The target is acylphosphatase from Corallincola.

Target sequence: MREARLCLVEGCVQGVGFRYYTQQEALKRGLSGYAKNLVDGRVELLIEGELSAISAMLVWLETGPRTATVESLKIDQVPCANVSEFRTL

Starting nanobody (VHH), numbered sequentially along the chain: EVQVVESGGGLVQPGGSLRLSCAASGFSLSGSSLSLGWYRQAPGNQHERVAIITSNGNTFYPDSVKGRFTISRDNAKNTGYLQMNSLKSEDTAVYYCAARDLLGRGDYYWGQGTQVTVSS

Modelled complex:
């Protein structure tokens, strides 16, 4: 069953490679979606794919890449957008 | 029902140590989609996350407690721990443990809190 999550990430997460490493991790797990820098300094993520892959991705996101500091991860279940790639925006 | 219960708080002098416990029931802390965190709140402030441990064993600490606090868990006892060393007056707060189910809506299961007071 294909599912989607919309996440908001707070912390030191812009200008530190966060979107790039998140994209690479998502692609490794076969996930689609996007990582988008928001003007307020947060990063918005859409993560779409198999539930087991979403689970592993969310576990990774709790701490994020070594170059970033993830202080807060908000997660909402959303309808699938049926996207086929993972873009940085 | 899913619950976590904190214990181990108290009054301690600056430089002292405390170990907080977080006993879980109604679910297993070894769950593959769970994370366990410790949070604190001083009067008039928002909750601050002071430690997190993910299901795969990764940990994170903010700079304010890094090197002084250590989160751990004992899956056989279904219990998490926060070892707090070199305590400062700034660490005075109510400490909450929270388990988080990342696969649902990212819901938190909060305990009732345990008071930690650092005073000479």

All structures and outcomes here are computed predictions, and none is a lab measurement.

## Round 1: R100N

What happens when R100N puts asparagine into the binder's CDR3?

Computed binding goes down, so the starting design remains the running best. R100 forms a salt bridge with target E62 and a hydrogen bond to the backbone of target L73. Asparagine is shorter and uncharged, so it probably cannot do both jobs, though the variant has no reliable pose to confirm this.

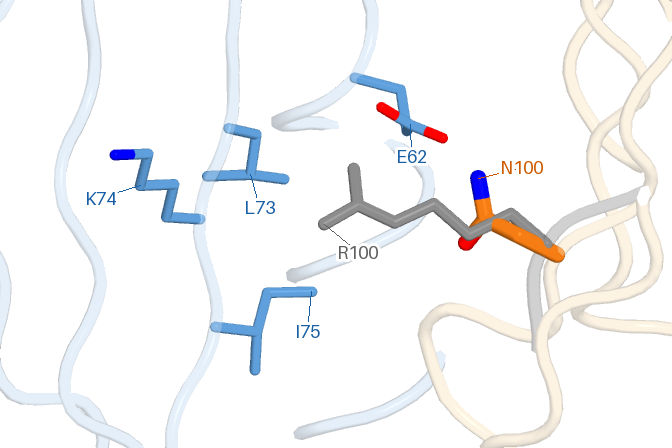
R100N is laid onto the earlier design's pose near target E62, L73, K74 and I75, with the old side chain gray, the new one orange and target residues blue. Each close-up shows one of several predicted models, with close polar atoms joined by dashes; the text goes by what most predictions agree on, which may be fewer bonds.

## Round 2: L102N

How does the binder fare with L102N, also in CDR3?

It is predicted to bind worse, and leucine stays. L102 rests against target L58, V59 and E62 on a helix, whereas the variant cannot be placed with confidence. A polar amide is probably a poor partner for this largely greasy patch.

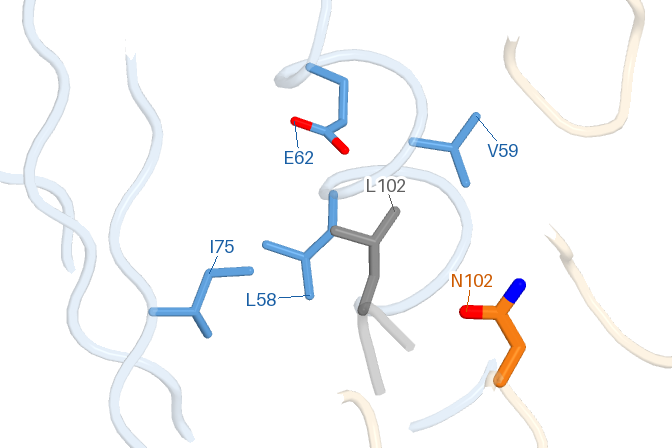
L102N is laid onto the earlier design's pose beside target L58, V59, E62 and I75.

## Round 3: R100V

What does R100V, a small nonpolar replacement in CDR3, do?

It lowers computed binding and is dropped. The variant's position on the target is uncertain, but valine's side chain can supply neither arginine's salt bridge to target E62 nor its hydrogen bond to the target L73 backbone.

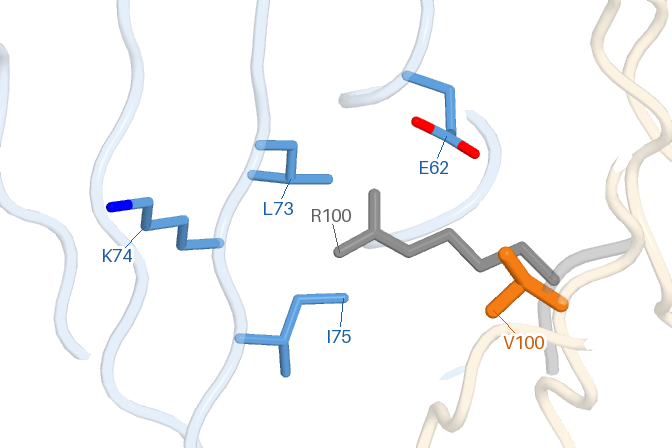
R100V is overlaid on the earlier design's pose with target E62, L73, K74 and I75.

## Round 4: L102V

How does L102V in CDR3 compare with the running best?

Computed binding is about the same, and L102 is retained. Leucine contacts target L58, V59 and E62; valine keeps L58 and E62 and trades V59 for I75. Together with the asparagine result, this suggests that nonpolar character matters more here than exact shape.

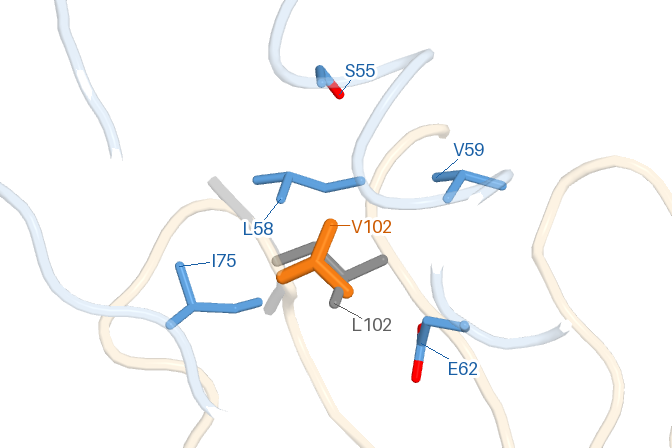
L102V is shown among target S55, L58, V59, E62 and I75.

## Round 5: R100Y

What follows when R100Y brings an aromatic ring into CDR3?

The design is predicted to bind worse, so arginine stays. No dependable pose emerges. Tyrosine can donate a hydrogen bond, as R100 does to the target L73 backbone, but it has no positive charge for target E62, which may explain the decline.

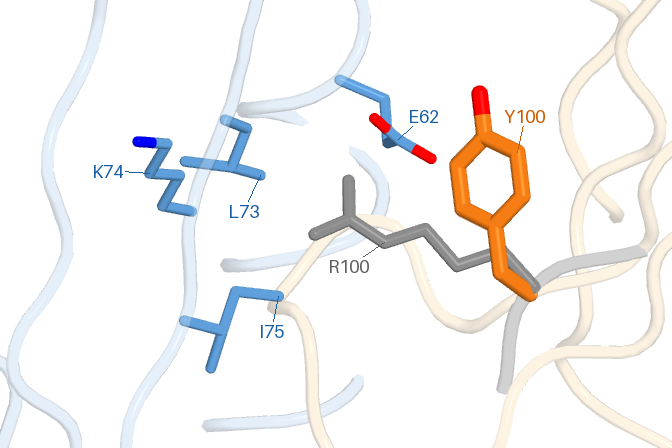
R100Y is laid onto the earlier design's pose near target E62, L73, K74 and I75.

## Round 6: S55V

What is the effect of S55V in the binder's CDR2?

Computed binding falls, and serine is kept. Binder S55 only grazes target V59, and the valine variant has no trustworthy placement. So faint a contact does not explain the result.

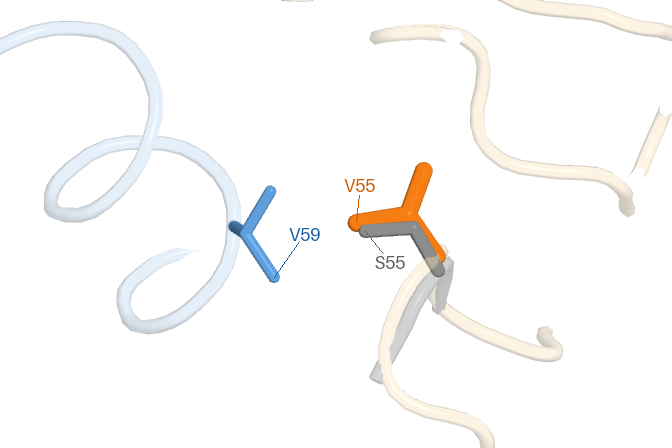
Binder S55V is overlaid on the earlier design's pose beside target V59.

## Round 7: I52R

How does the design respond to a positive charge in CDR2, from I52R?

It is predicted to bind worse, leaving the running best unchanged. I52 lies against target E62. Arginine could in principle pair with that glutamate, but the variant's pose is unresolved. The long side chain may crowd a spot where binder R100 already supplies a positive charge.

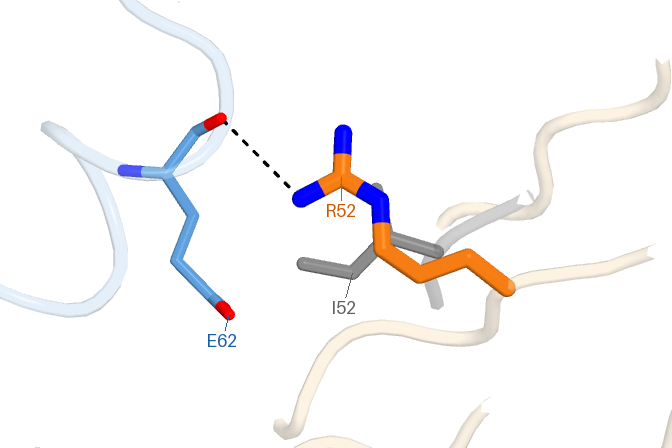
I52R is shown with target E62.

## Round 8: S35D

What comes of S35D, which adds a negative charge to CDR1?

Computed binding goes down, and the replacement is set aside. S35 hydrogen-bonds to target E62. The variant cannot be positioned reliably, but exchanging a hydroxyl for a carboxylate would be expected to repel that glutamate.

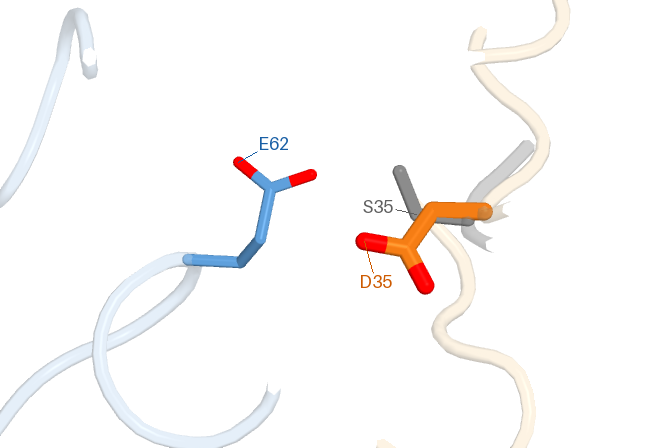
S35D is laid onto the earlier design's pose next to target E62.

## Round 9: G106P

What happens when G106P places proline in CDR3?

The design is predicted to bind far better and becomes the running best. G106 just brushes target I75, and P106 has no consistent target contact at this stage. Binder L102, however, gains packing against I75. Proline restricts the backbone much more than glycine, so it may hold the loop in a shape that suits the target.

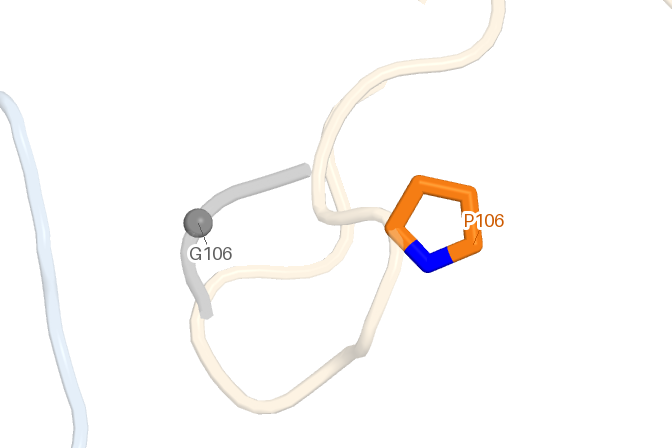
G106P is shown with the old binder laid onto the new pose and no target residue close enough to draw.

## Round 10: I52V

With P106 in place, how does I52V in CDR2 fare?

Computed binding goes up, and V52 is carried forward. Isoleucine sits against target E62, while valine, one carbon smaller, makes no lasting target contact. Losing a contact does not itself explain the gain. Given the arginine result, less bulk beside E62 may help.

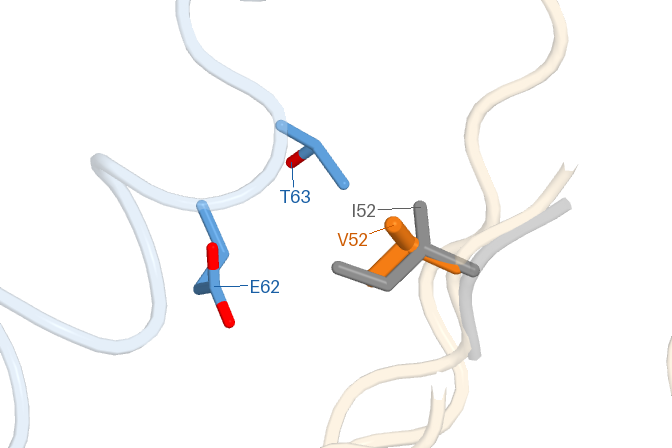
I52V is shown near target E62 and T63.

## Round 11: T54L

What does T54L in CDR2 do to the running best?

Computed binding drops sharply, so threonine stays. T54 nestles against target E62, and the leucine variant yields no convincing pose. Leucine is longer and branches farther from the backbone, so it may not fit the available space.

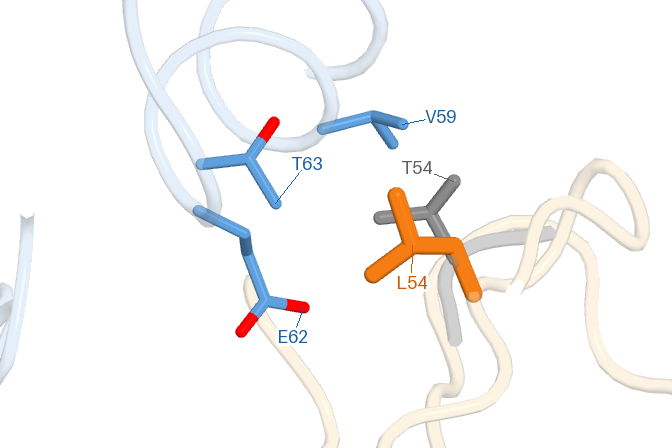
T54L is shown beside target V59, E62 and T63.

## Round 12: R100V

How does R100V in CDR3 behave alongside V52 and P106?

This variant is predicted to bind far worse and is discarded. In the running best, R100 still links target E62 to the target L73 backbone; with valine, the placement is uncertain. The retained replacements apparently cannot make up for those polar bonds.

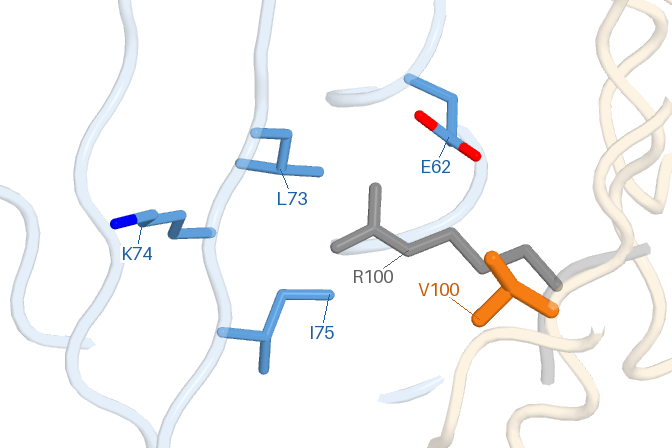
R100V is laid onto the earlier design's pose beside target E62, L73, K74 and I75.

## Round 13: T54V

What is the outcome of T54V in CDR2?

The design is predicted to bind better and takes over as the running best. V54 preserves threonine's packing against target E62 and adds target V59. Valine has nearly the same shape, with a methyl in place of the hydroxyl, so it probably offers V59 a nonpolar surface without leucine's extra bulk.

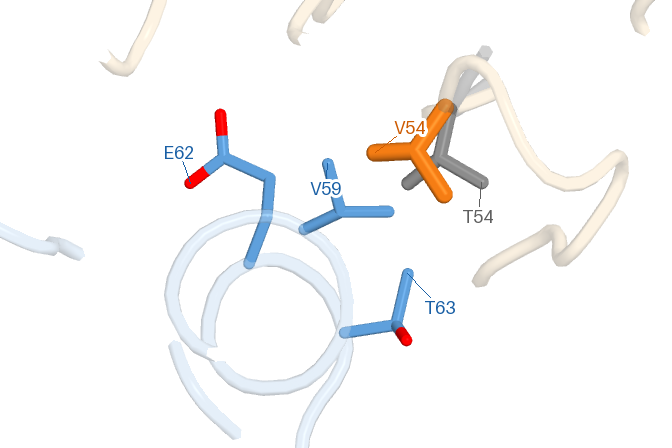
T54V is shown with target V59, E62 and T63.

## Round 14: R100W

How does the binder do with tryptophan in CDR3, through R100W?

Computed binding goes down steeply, and R100 remains. The variant has no well-defined pose. A broad, neutral ring cannot form the salt bridge to target E62, and it may be too rigid to reach the target L73 backbone as arginine does.

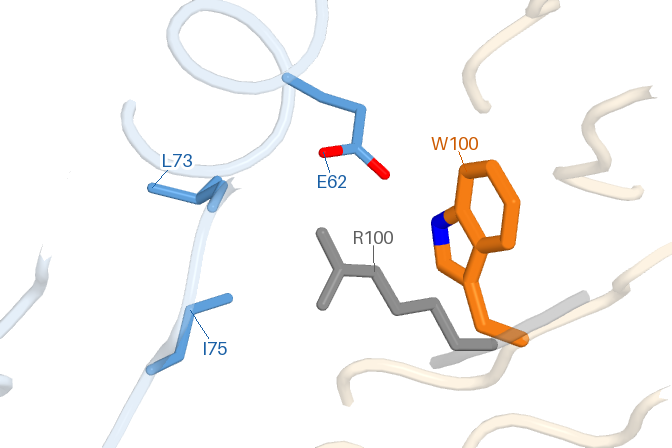
R100W is overlaid on the earlier design's pose near target E62, L73 and I75.

## Round 15: G104Y

What changes when G104Y adds a tyrosine to CDR3?

Computed binding rises, and Y104 joins the running best. Glycine has no stable target contact, and tyrosine only skims target L51. Next door, the backbone of binder L103 regains a hydrogen bond to target R5, present in the starting design but absent just before this round. The benefit may therefore come indirectly, through the position of the loop.

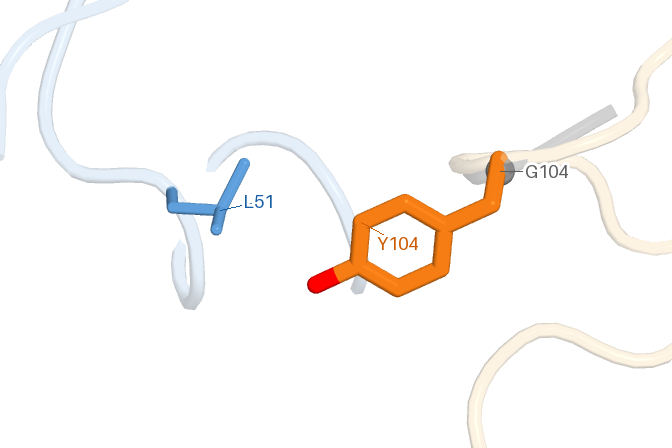
G104Y is shown beside target L51.

## Round 16: R100W

What does R100W do now that CDR3 carries Y104?

Once more the design is predicted to bind far worse, and it is not kept. Arginine's bonds to target E62 and the target L73 backbone give way to an uncertain pose. Y104 seems not to reduce the dependence on them.

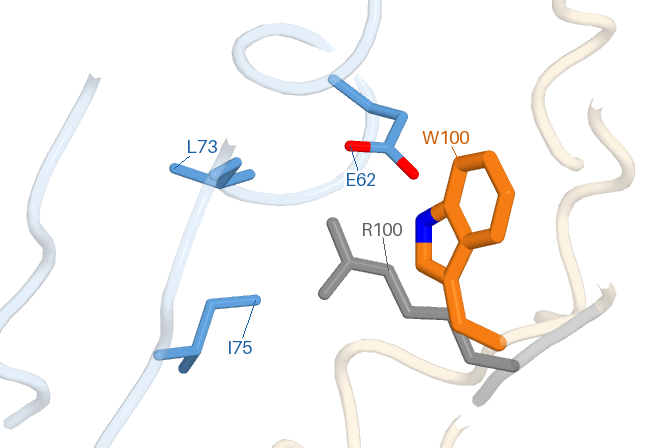
R100W is laid onto the earlier design's pose with target E62, L73 and I75.

## Round 17: R100I

What results from R100I, a branched nonpolar replacement in CDR3?

Computed binding suffers a large fall, and the running best stands. The binder adopts a different pose, in which I100 lightly meets target G15 instead of engaging target E62 and L73. This suggests that arginine helps set where the nanobody sits.

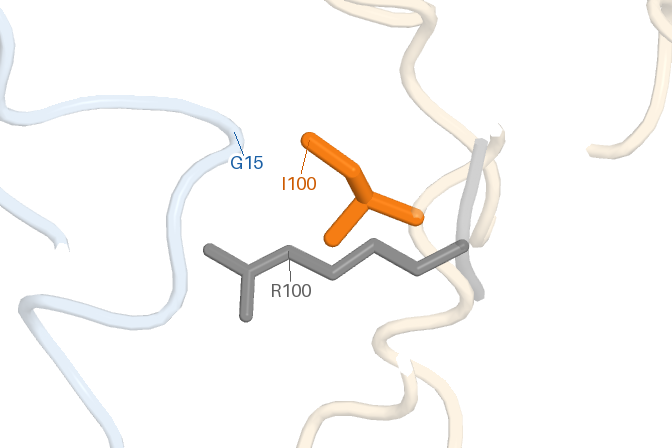
R100I is shown near target G15, with the old binder laid onto the new pose.

## Round 18: S33I

How does S33I in CDR1 affect the design?

It is predicted to bind far worse, so serine stays. S33 makes only glancing contact with target S55 and V59. Isoleucine presses against target S55, while binder L103 loses its own packing on that residue. The larger side chain may gain its contact by displacing part of CDR3.

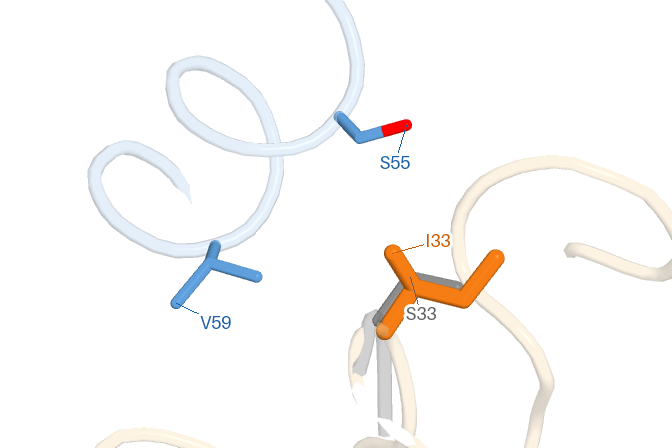
S33I is shown with target S55 and V59.

## What this target wants

The overall best design is I52V/T54V/G104Y/G106P. It is predicted to bind far better than the start, and its interface is modelled with confidence.

Final sequence: EVQVVESGGGLVQPGGSLRLSCAASGFSLSGSSLSLGWYRQAPGNQHERVAVIVSNGNTFYPDSVKGRFTISRDNAKNTGYLQMNSLKSEDTAVYYCAARDLLYRPDYYWGQGTQVTVSS

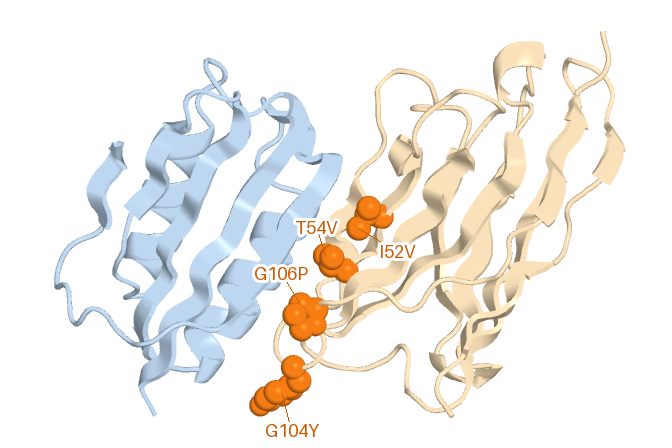
The whole final complex is shown with the target pale blue, the binder pale orange and the side chains of I52V/T54V/G104Y/G106P as orange spheres.

The predictions favor a binder that surrounds target E62 with positive charges and hydrogen-bond donors. In the final model, binder R100 and framework R49 both form salt bridges with it, and binder S35 adds a hydrogen bond. The arginines also bond to the target backbone, R100 at L73 and R49 at E62 and V70. Every replacement tried for R100 lowers computed binding, while R49 is untested.

Around this polar center, the predictions favor nonpolar side chains of fitting size. Binder L102 covers target L58, V59, E62 and I75, and valine does about as well in the starting design. Binder V54 meets target V59 and E62. Binder L103 lies against target L51 and S55, with its backbone bonded to target R5. Further packing comes from binder N56 on target V59 and binder F60 on target T63 and T69, though L103, N56 and F60 are never varied.

Positions with little direct contact matter too. The models prefer valine at binder position 52, tyrosine at 104 and proline at 106, which rests against target I75 in the final complex. They disfavor an acid at binder position 35, arginine at 52 and asparagine at 102, as well as the added bulk of isoleucine at 33, leucine at 54 or valine at 55.